The target is the ferric uptake regulation protein from Pseudomonadota.

Target sequence: MYDGDYALRQEDLVRLLESRGVTPTEQRLEVGKVVLRQPQHLSADEILAEVNREQARVSKATVYNTLKLFVERGLVREINVDPTRMIYDSTTRPHHHFYNSDSGRLYDIEPGAVEISAMPRLPDGTVEDGVEVIIRIRNRP

Starting nanobody binder, numbered sequentially rather than by an antibody scheme: QLQLVESGGGLVQAGGSMRLSCAASRNIEEILMGWHRQAPGKQRELVAKILLSSTYYADSVKGRFTISRDNTKNTVYLQMNSLKVEDTAVYYCAALELYLFRKYWGQGTQVTVSS

Computed backbone of the complex, before any changes:
């Protein structure tokens, strides 16, 4: 499906980082291999755990700084749905999510499944820069 | 929604050259583009892929085939030189849109290499 022939090789990732003005250090490449390999929603701690799963390769500080840089350069998005942790979304096009408060998991909503029938007037001197809808759900009792 | 349309296929004698084109319905600059082929009775196989300036070629075509792109025309090319009978296949253009991690396929174009 997504993987195999079209998986990002290290050279692909180097060029992608360079195209966004990110120097492709080895530690940044290790973070990128985890967060950019597939459409996913991961916390910084989950990324840290996965990068270091086989051996300690990247410090916590480096993971957080790298993710901040990736957000600044449009490689990932920050999703602020849980006050206890930041979730990083490898799908960077604007889109909507379900957030399940029982599981702590974030799910993509299919394009076109949310219609906003009315939008408020924008403040003077501003333009719309995107709309994100978070539908908060929980499991049935 | 990314539409891909291949063209340029046909009949060619062994040793000859042919260029395939894949026109995309929108900008492909940061899209991973590739060519696959499927010979009769065989599984589809990757021939070449390109992301930005990063290229990859299957061993069976390295040195003979060149993948390239023209972002102003939203088009990817496969230049095939020194063609062999075993290159006979339906050639498919494919794309992976990194932002959505979604793969798209063209309809294919037949390349037939006669001896």
């Amino acid at each position: 499906m997504y993987d195999g022939d079209y998986a990002l090789r290290q050279e692909d990732l180097v060029r992608l980082l360079e195209s966004r003005g990110v120097t492709p250090t080895e530690q940044r490449l290790e973070v990128g291999k985890v967060v950019l390999r597939q459409p996913q929603h991961l916390s910084a701690d989950e990324i840290l755990a996965e990068v270091n799963r086989e051996q300690a390769r990247v410090s916590k500080a480096t993971v957080y700084n790298t993710l901040k840089l990736f957000v600044e350069r449009g490689l990932v998005r920050e999703i602020n749905v849980d006050p206890t942790r930041m979730i990083y979304d490898s799908t960077t096009r604007p889109h909507h999510h379900f957030y399940n408060s029982d599981s702590g998991r974030l799910y993509d909503i299919e394009p076109g499944a949310v219609e906003i029938s009315a939008m408020p007037r924008l403040p003077d001197g501003t333009v719309e820069d995107g709309v994100e809808v978070i539908i908060r759900i929980r499991n049935r009792p | 929604q990314l539409q891909l349309v291949e063209s340029g296929g046909g009949l060619v004698q062994a040793g000859g050259s042919m260029r395939l084109s894949c026109a995309a319905s929108r900008n492909i600059e940061e899209i991973l583009m590739g060519w696959h082929r499927q010979a009769p009775g065989k599984q589809r196989e990757l021939v070449a892929k390109i992301l930005l300036s990063s290229t990859y070629y299957a061993d069976s075509v390295k040195g003979r085939f060149t993948i390239s792109r023209d972002n102003t025309k939203n088009t990817v090319y496969l230049q095939m030189n020194s063609l062999k009978v075993e290159d006979t296949a339906v050639y498919y253009c494919a794309a992976l849109e990194l932002y959505l991690f979604r793969k798209y396929w063209g309809q294919g174009t037949q390349v037939t290499v006669s001896s």

Every structure and every effect on binding described here was computed, and none was measured.

## Round 1: Ser54Arg

Ser54, in the binder's CDR2, hydrogen-bonded to the target's Arg9 and Asp12 and rested against Glu11. Substituting arginine was predicted to weaken binding sharply, so the starting design remained the parent, the best design so far. No reliable binding mode emerged. Arginine was probably too large for this snug polar site, and the target's Arg9 may have repelled it.

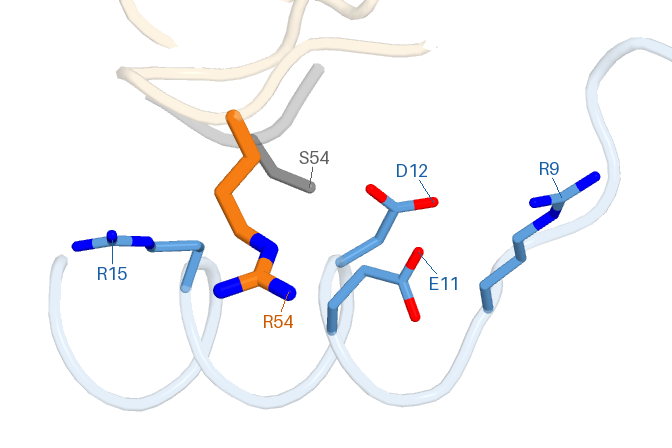
Ser54Arg, with the old side chain in gray, the new one in orange, and target residues Arg9, Glu11, Asp12 and Arg15 in blue. Each close-up shows one of several predicted models, with close polar atoms joined by dashes; the text goes by what most predictions agree on, which may be fewer bonds.

## Round 2: Tyr99Phe

In CDR3, Tyr99 hydrogen-bonded to the target's Arg20 and leaned on Arg93. With phenylalanine there, the modelled interface improved, and this variant became the parent. The ring now lay against target residues Leu16, Arg20, Leu75 and Thr92. Losing the hydroxyl likely let it settle into a greasy patch that was worth more than the hydrogen bond.

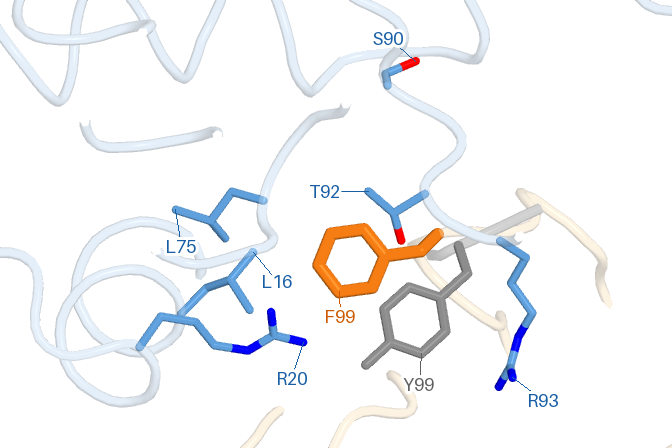
Tyr99Phe with target residues Leu16, Arg20, Leu75, Thr92 and Arg93.

## Round 3: Ile28Val and Glu30Leu

Both substitutions fell in CDR1, where Ile28 had no consistent contact with the target and Glu30 formed a salt bridge with its Arg20. The pair underperformed in silico. Val28 stayed out of the interface, Leu30 only grazed the target's Leu16, Ser19 and Arg20, and binder Leu96 lost touch with target Tyr2. The missing salt bridge is the likeliest cause, though neither change was tested alone.

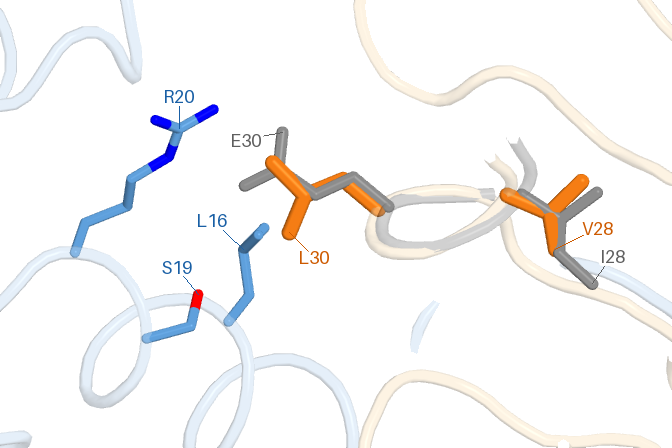
Ile28Val and Glu30Leu with target residues Leu16, Ser19 and Arg20.

## Round 4: Phe101Trp

Phe101 of CDR3 touched the target's Tyr2, Gln38, Pro39 and Ser90. Tryptophan was predicted to strengthen binding and was carried forward. It spread across target residues Leu36 to Pro39, Ser90 and Thr91, and hydrogen-bonded to the Ser90 backbone. The indole probably suits this surface because it offers a broader face and an NH donor that phenylalanine lacks.

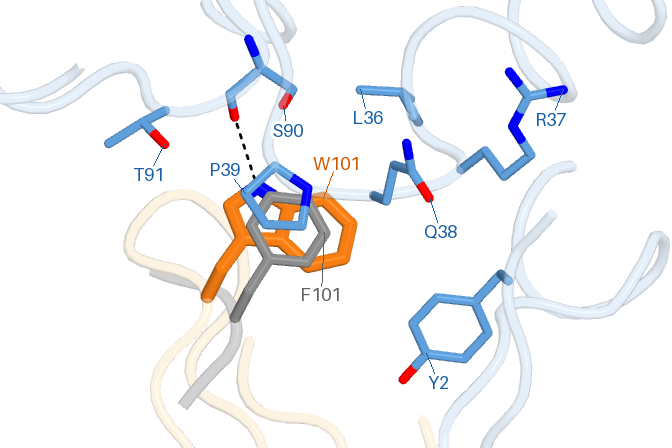
Phe101Trp with target residues Tyr2, Leu36 to Pro39, Ser90 and Thr91.

## Round 5: Leu51His

Histidine replaced Leu51, a CDR2 residue lying against the target's Asp12. The modelled interface deteriorated badly, and the binder could not be placed with confidence. A polar ring might seem a good neighbour for aspartate, but leucine's shape may matter more here.

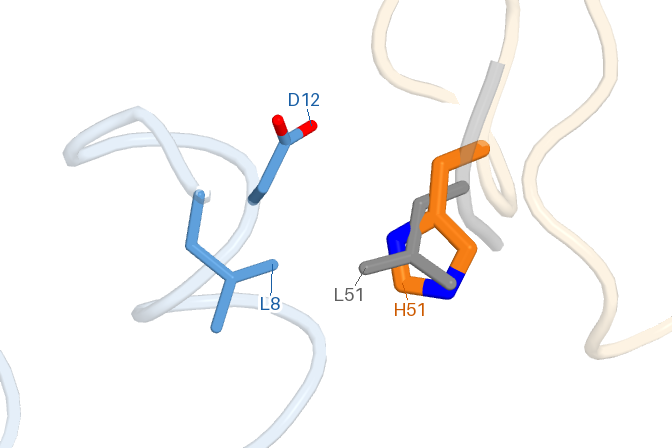
Leu51His with target residues Leu8 and Asp12.

## Round 6: Leu96Pro

Leu96, near the start of CDR3, sat against the target's Tyr6. The proline variant underperformed the parent by a wide margin in silico and had no dependable bound structure. Proline restricts the backbone and removes its amide hydrogen, so it may have distorted the loop carrying Phe99 and Trp101.

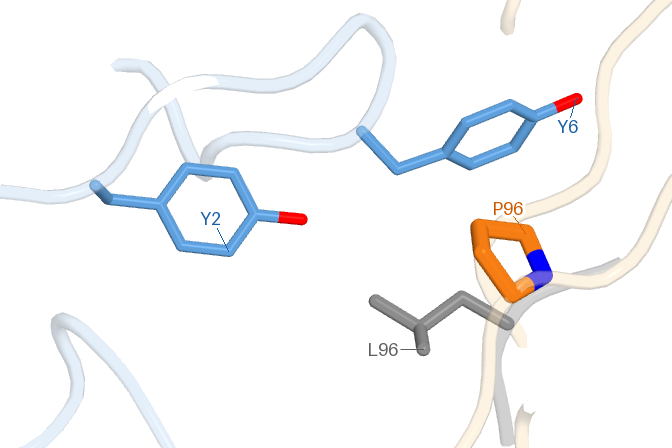
Leu96Pro laid onto the parent's pose, with target residues Tyr2 and Tyr6.

## Round 7: Thr55Val

Thr55 in CDR2 hydrogen-bonded through its backbone to the target's Arg9. Valine left predicted binding essentially unchanged, and the parent kept threonine. The same bond persisted, as one might expect when a backbone contact is given a new side chain of similar shape.

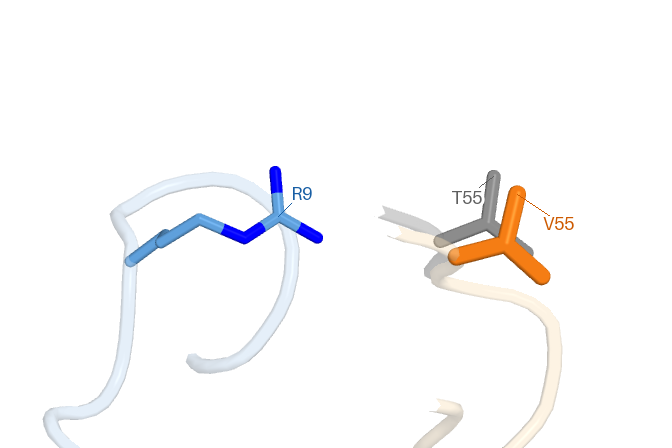
Thr55Val with target residue Arg9.

## Round 8: Lys49Leu and Trp101Ile

Lys49 of CDR2 hydrogen-bonded to the target backbone at Asp5 and Ala7, close to the like charge of Arg9. The binder's Trp101 covered the target surface around Pro39 and Ser90. Together, leucine and isoleucine were predicted to weaken binding greatly, and no convincing complex formed. Neither side chain can donate a hydrogen bond, so both sites may have suffered, but their shares cannot be separated.

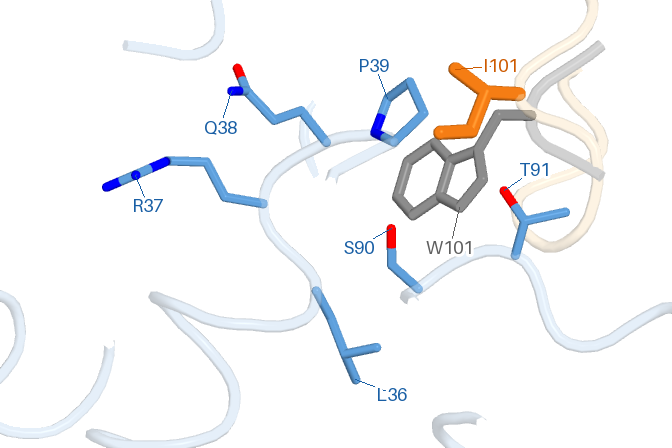
Trp101Ile laid onto the parent's pose, with target residues Leu36 to Pro39, Ser90 and Thr91.

## Round 9: Ser54Arg

Arginine was next placed at position 54 of the parent carrying Phe99 and Trp101. Here serine bonded to the target's Arg9 and Asp12, including the Asp12 backbone, and nestled against Glu11 and Asp12. The modelled interface deteriorated severely, leaving the binder's position uncertain. The gains in CDR3 apparently could not offset a poor fit in CDR2.

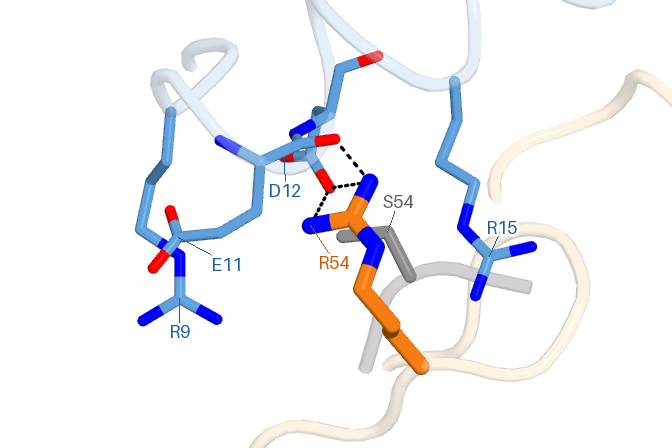
Ser54Arg with target residues Arg9, Glu11, Asp12 and Arg15.

## Round 10: Phe99Leu

The binder's Phe99 contacted target residues Leu16, Arg20, Leu75 and Thr92, and paired with the Thr92 backbone. Leucine underperformed it in silico. Leu99 held on to Leu75 and Thr92 but no longer reached Leu16 or Arg20. Binder Leu98 also lost target Leu16, and binder Ser54 lost part of its hold on Asp12. The smaller side chain seemed unable to span the patch.

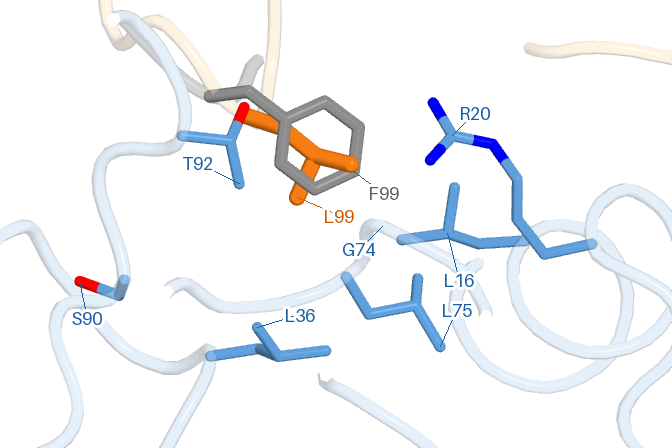
Phe99Leu with target residues Leu16, Arg20, Leu75 and Thr92.

## Round 11: Leu96Ile and Phe99Tyr

This round changed two CDR3 residues: Leu96, beside the target's Tyr6, and Phe99, on its Leu16 and Leu75 patch. The combination was predicted to weaken binding. Ile96 still touched Tyr6, while Tyr99 left the leucines, hydrogen-bonded to target Arg20 and leaned on Arg93. Binder Leu98 lost Leu16, and Trp101 traded packing against target Leu36 and Ser90 for Leu8. Round 2 points to the tyrosine, although isoleucine may have contributed.

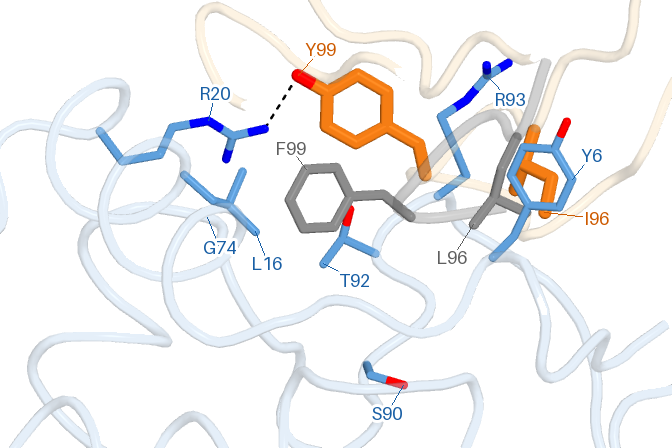
Leu96Ile and Phe99Tyr with target residues Tyr6, Leu16, Arg20, Thr92 and Arg93.

## Round 12: Lys49Met and Leu51Asp

In CDR2, Lys49 bonded to the target backbone at Asp5 and Ala7, and Leu51 touched Asp12. With methionine and aspartate in their places, the modelled interface deteriorated drastically, and no trustworthy arrangement was found. Methionine cannot make lysine's hydrogen bonds, and Asp51 would face the negative charge of target Asp12. Either could explain the result.

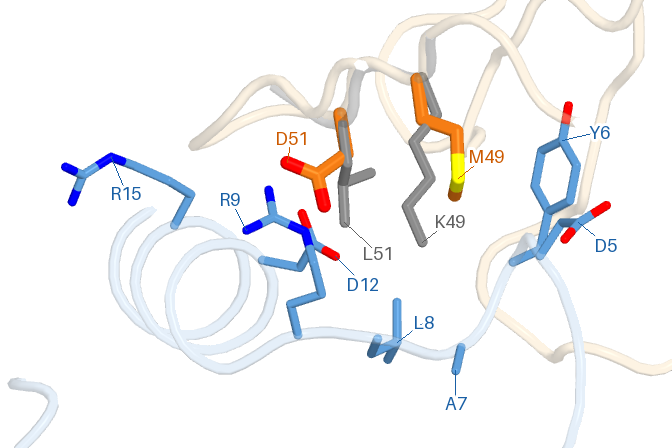
Lys49Met and Leu51Asp laid onto the parent's pose, with target residues Asp5 to Arg9, Asp12 and Arg15.

## Round 13: Tyr56Lys and Trp101Phe

Tyr56 of CDR2 lay against the target's Arg9, while binder Trp101 spanned target residues Leu36 to Pro39, Ser90 and Thr91. The double substitution heavily underperformed in silico. Lys56 still met Arg9, but Phe101 kept only Gln38, Pro39 and Ser90, without the hydrogen bond. Binder Lys103 gained a contact with target Asp3. The smaller ring probably cost something, as round 4 suggests, and a positive charge beside Arg9 may have added to the loss.

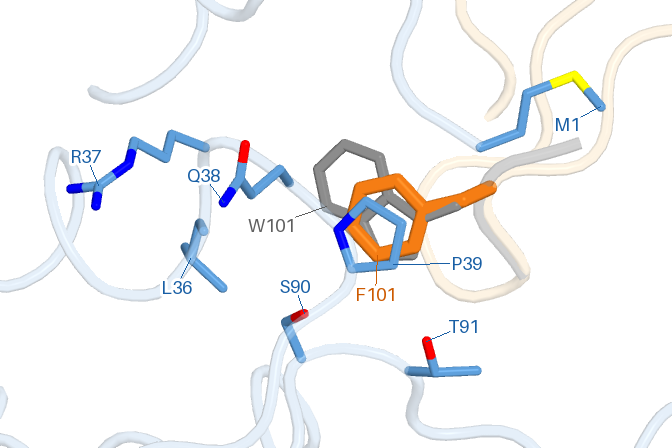
Trp101Phe with target residues Leu36 to Pro39, Ser90 and Thr91.

## Round 14: Ser54Arg and Phe99Tyr

In the parent, Ser54 bonded to the target's Arg9 and Asp12, and Phe99 rested on its Leu16 and Leu75 patch. Changing both was predicted to weaken binding steeply, and the complex could not be modelled with confidence. Each incoming residue had already ranked below the one it replaced, and rounds 1 and 9 suggest that arginine alone could account for the drop.

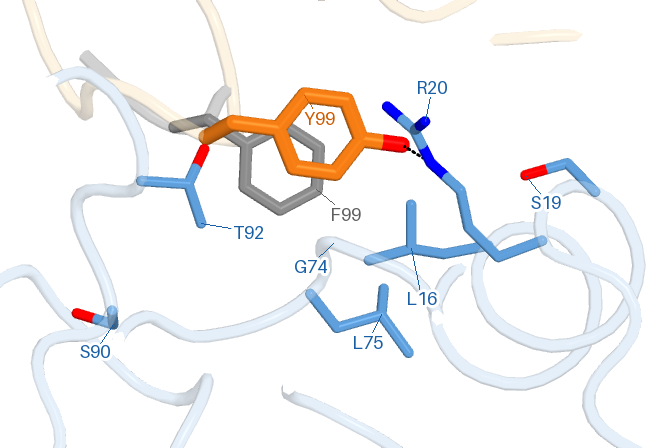
Phe99Tyr with target residues Leu16, Arg20, Leu75 and Thr92.

## Round 15: Leu32Ile and Leu100Asp

Leu32 in CDR1 touched the target's Tyr6, and Leu100 in CDR3 touched its Arg93. The variant with isoleucine and aspartate outperformed the parent in silico and took its place. Ile32 kept the Tyr6 contact, while Asp100 stayed against Arg93 and added a salt bridge to it. Framework His36 also picked up target Asp5. The charge pair is the most plausible reason, but it was never isolated from Leu32Ile.

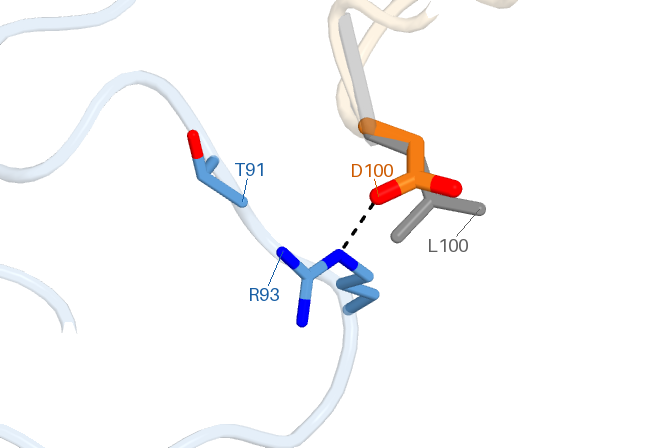
Leu100Asp with target residues Thr91 and Arg93.

## Round 16: Ser54Phe

The new parent's Ser54 still hydrogen-bonded to target Arg9 and Asp12 and sat against Glu11 and Asp12. With phenylalanine, the modelled interface deteriorated markedly. The ring lay on Arg9 and Glu11, and only the residue's backbone bonded to Asp12. Binder Lys49 lost its bond to target Ala7, and binder His36 lost Asp5. Since an uncharged ring fared poorly too, bulk and the loss of serine's hydroxyl likely matter here regardless of charge.

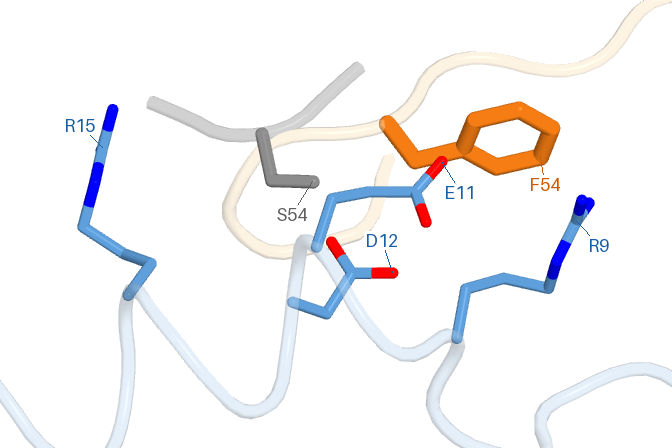
Ser54Phe with target residues Arg9, Glu11, Asp12 and Arg15.

## Round 17: Trp101Ser

The binder's Trp101 covered target residues Tyr2, Leu36 to Pro39, Ser90 and Thr91, with hydrogen bonds to Tyr2 and Ser90. Serine was predicted to weaken binding substantially. It reached only Pro39, and the binder's His36, Leu52 and Thr55 lost contacts with target Asp5, Ser19 and Arg9, respectively. Those distant losses suggest that tryptophan helped seat the whole binder.

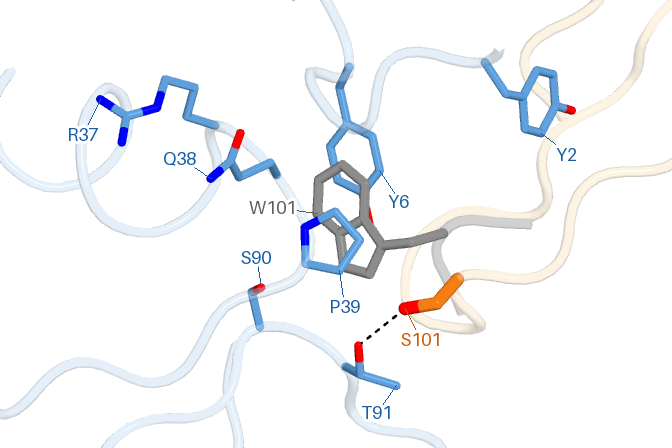
Trp101Ser with target residues Tyr2, Arg37 to Pro39, Ser90 and Thr91.

## The best design and what the target wants

The best design came from round 15 and far outperformed the start in silico, with a confidently modelled interface. It carried Leu32Ile, Tyr99Phe, Leu100Asp and Phe101Trp.

Final sequence: QLQLVESGGGLVQAGGSMRLSCAASRNIEEIIMGWHRQAPGKQRELVAKILLSSTYYADSVKGRFTISRDNTKNTVYLQMNSLKVEDTAVYYCAALELFDWRKYWGQGTQVTVSS

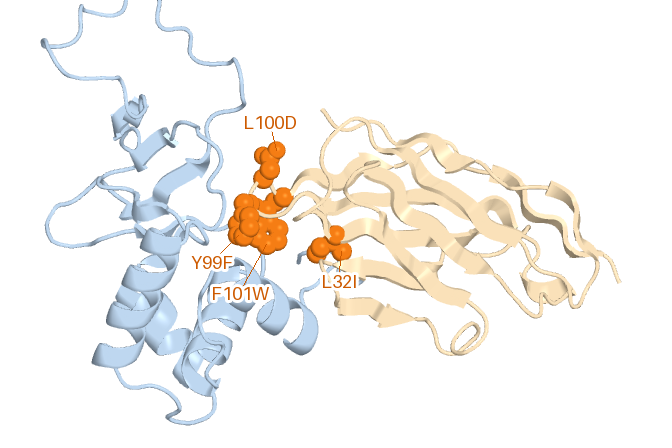
The final complex, with the target in pale blue, the binder in pale orange, and the side chains that differ from the start as orange spheres.

The predictions favor two aromatic anchors in CDR3. Tryptophan at 101 covers the target's surface around Pro39 and Ser90, and phenylalanine at 99 fits its Leu16 and Leu75 patch better than tyrosine or leucine. Acidic residues at binder positions 30 and 100 appear to suit target Arg20 and Arg93, though that evidence comes from paired substitutions.

In CDR2, the predictions favor a small hydrogen-bonding serine at 54 and leucine at 51. Less certainly, they favor keeping Lys49 for its bonds to the target backbone and Tyr56 against target Arg9. The target's Tyr6 is held by the binder's Ile32, Gly34, His36 and Leu96, while position 55, which binds through its backbone, tolerates valine.

The changes predicted to be worth avoiding are bulk at binder position 54, histidine at 51, proline at 96 and smaller side chains at 99 or 101. New charges facing like charges on the target's Arg9 or Asp12 are probably best avoided too.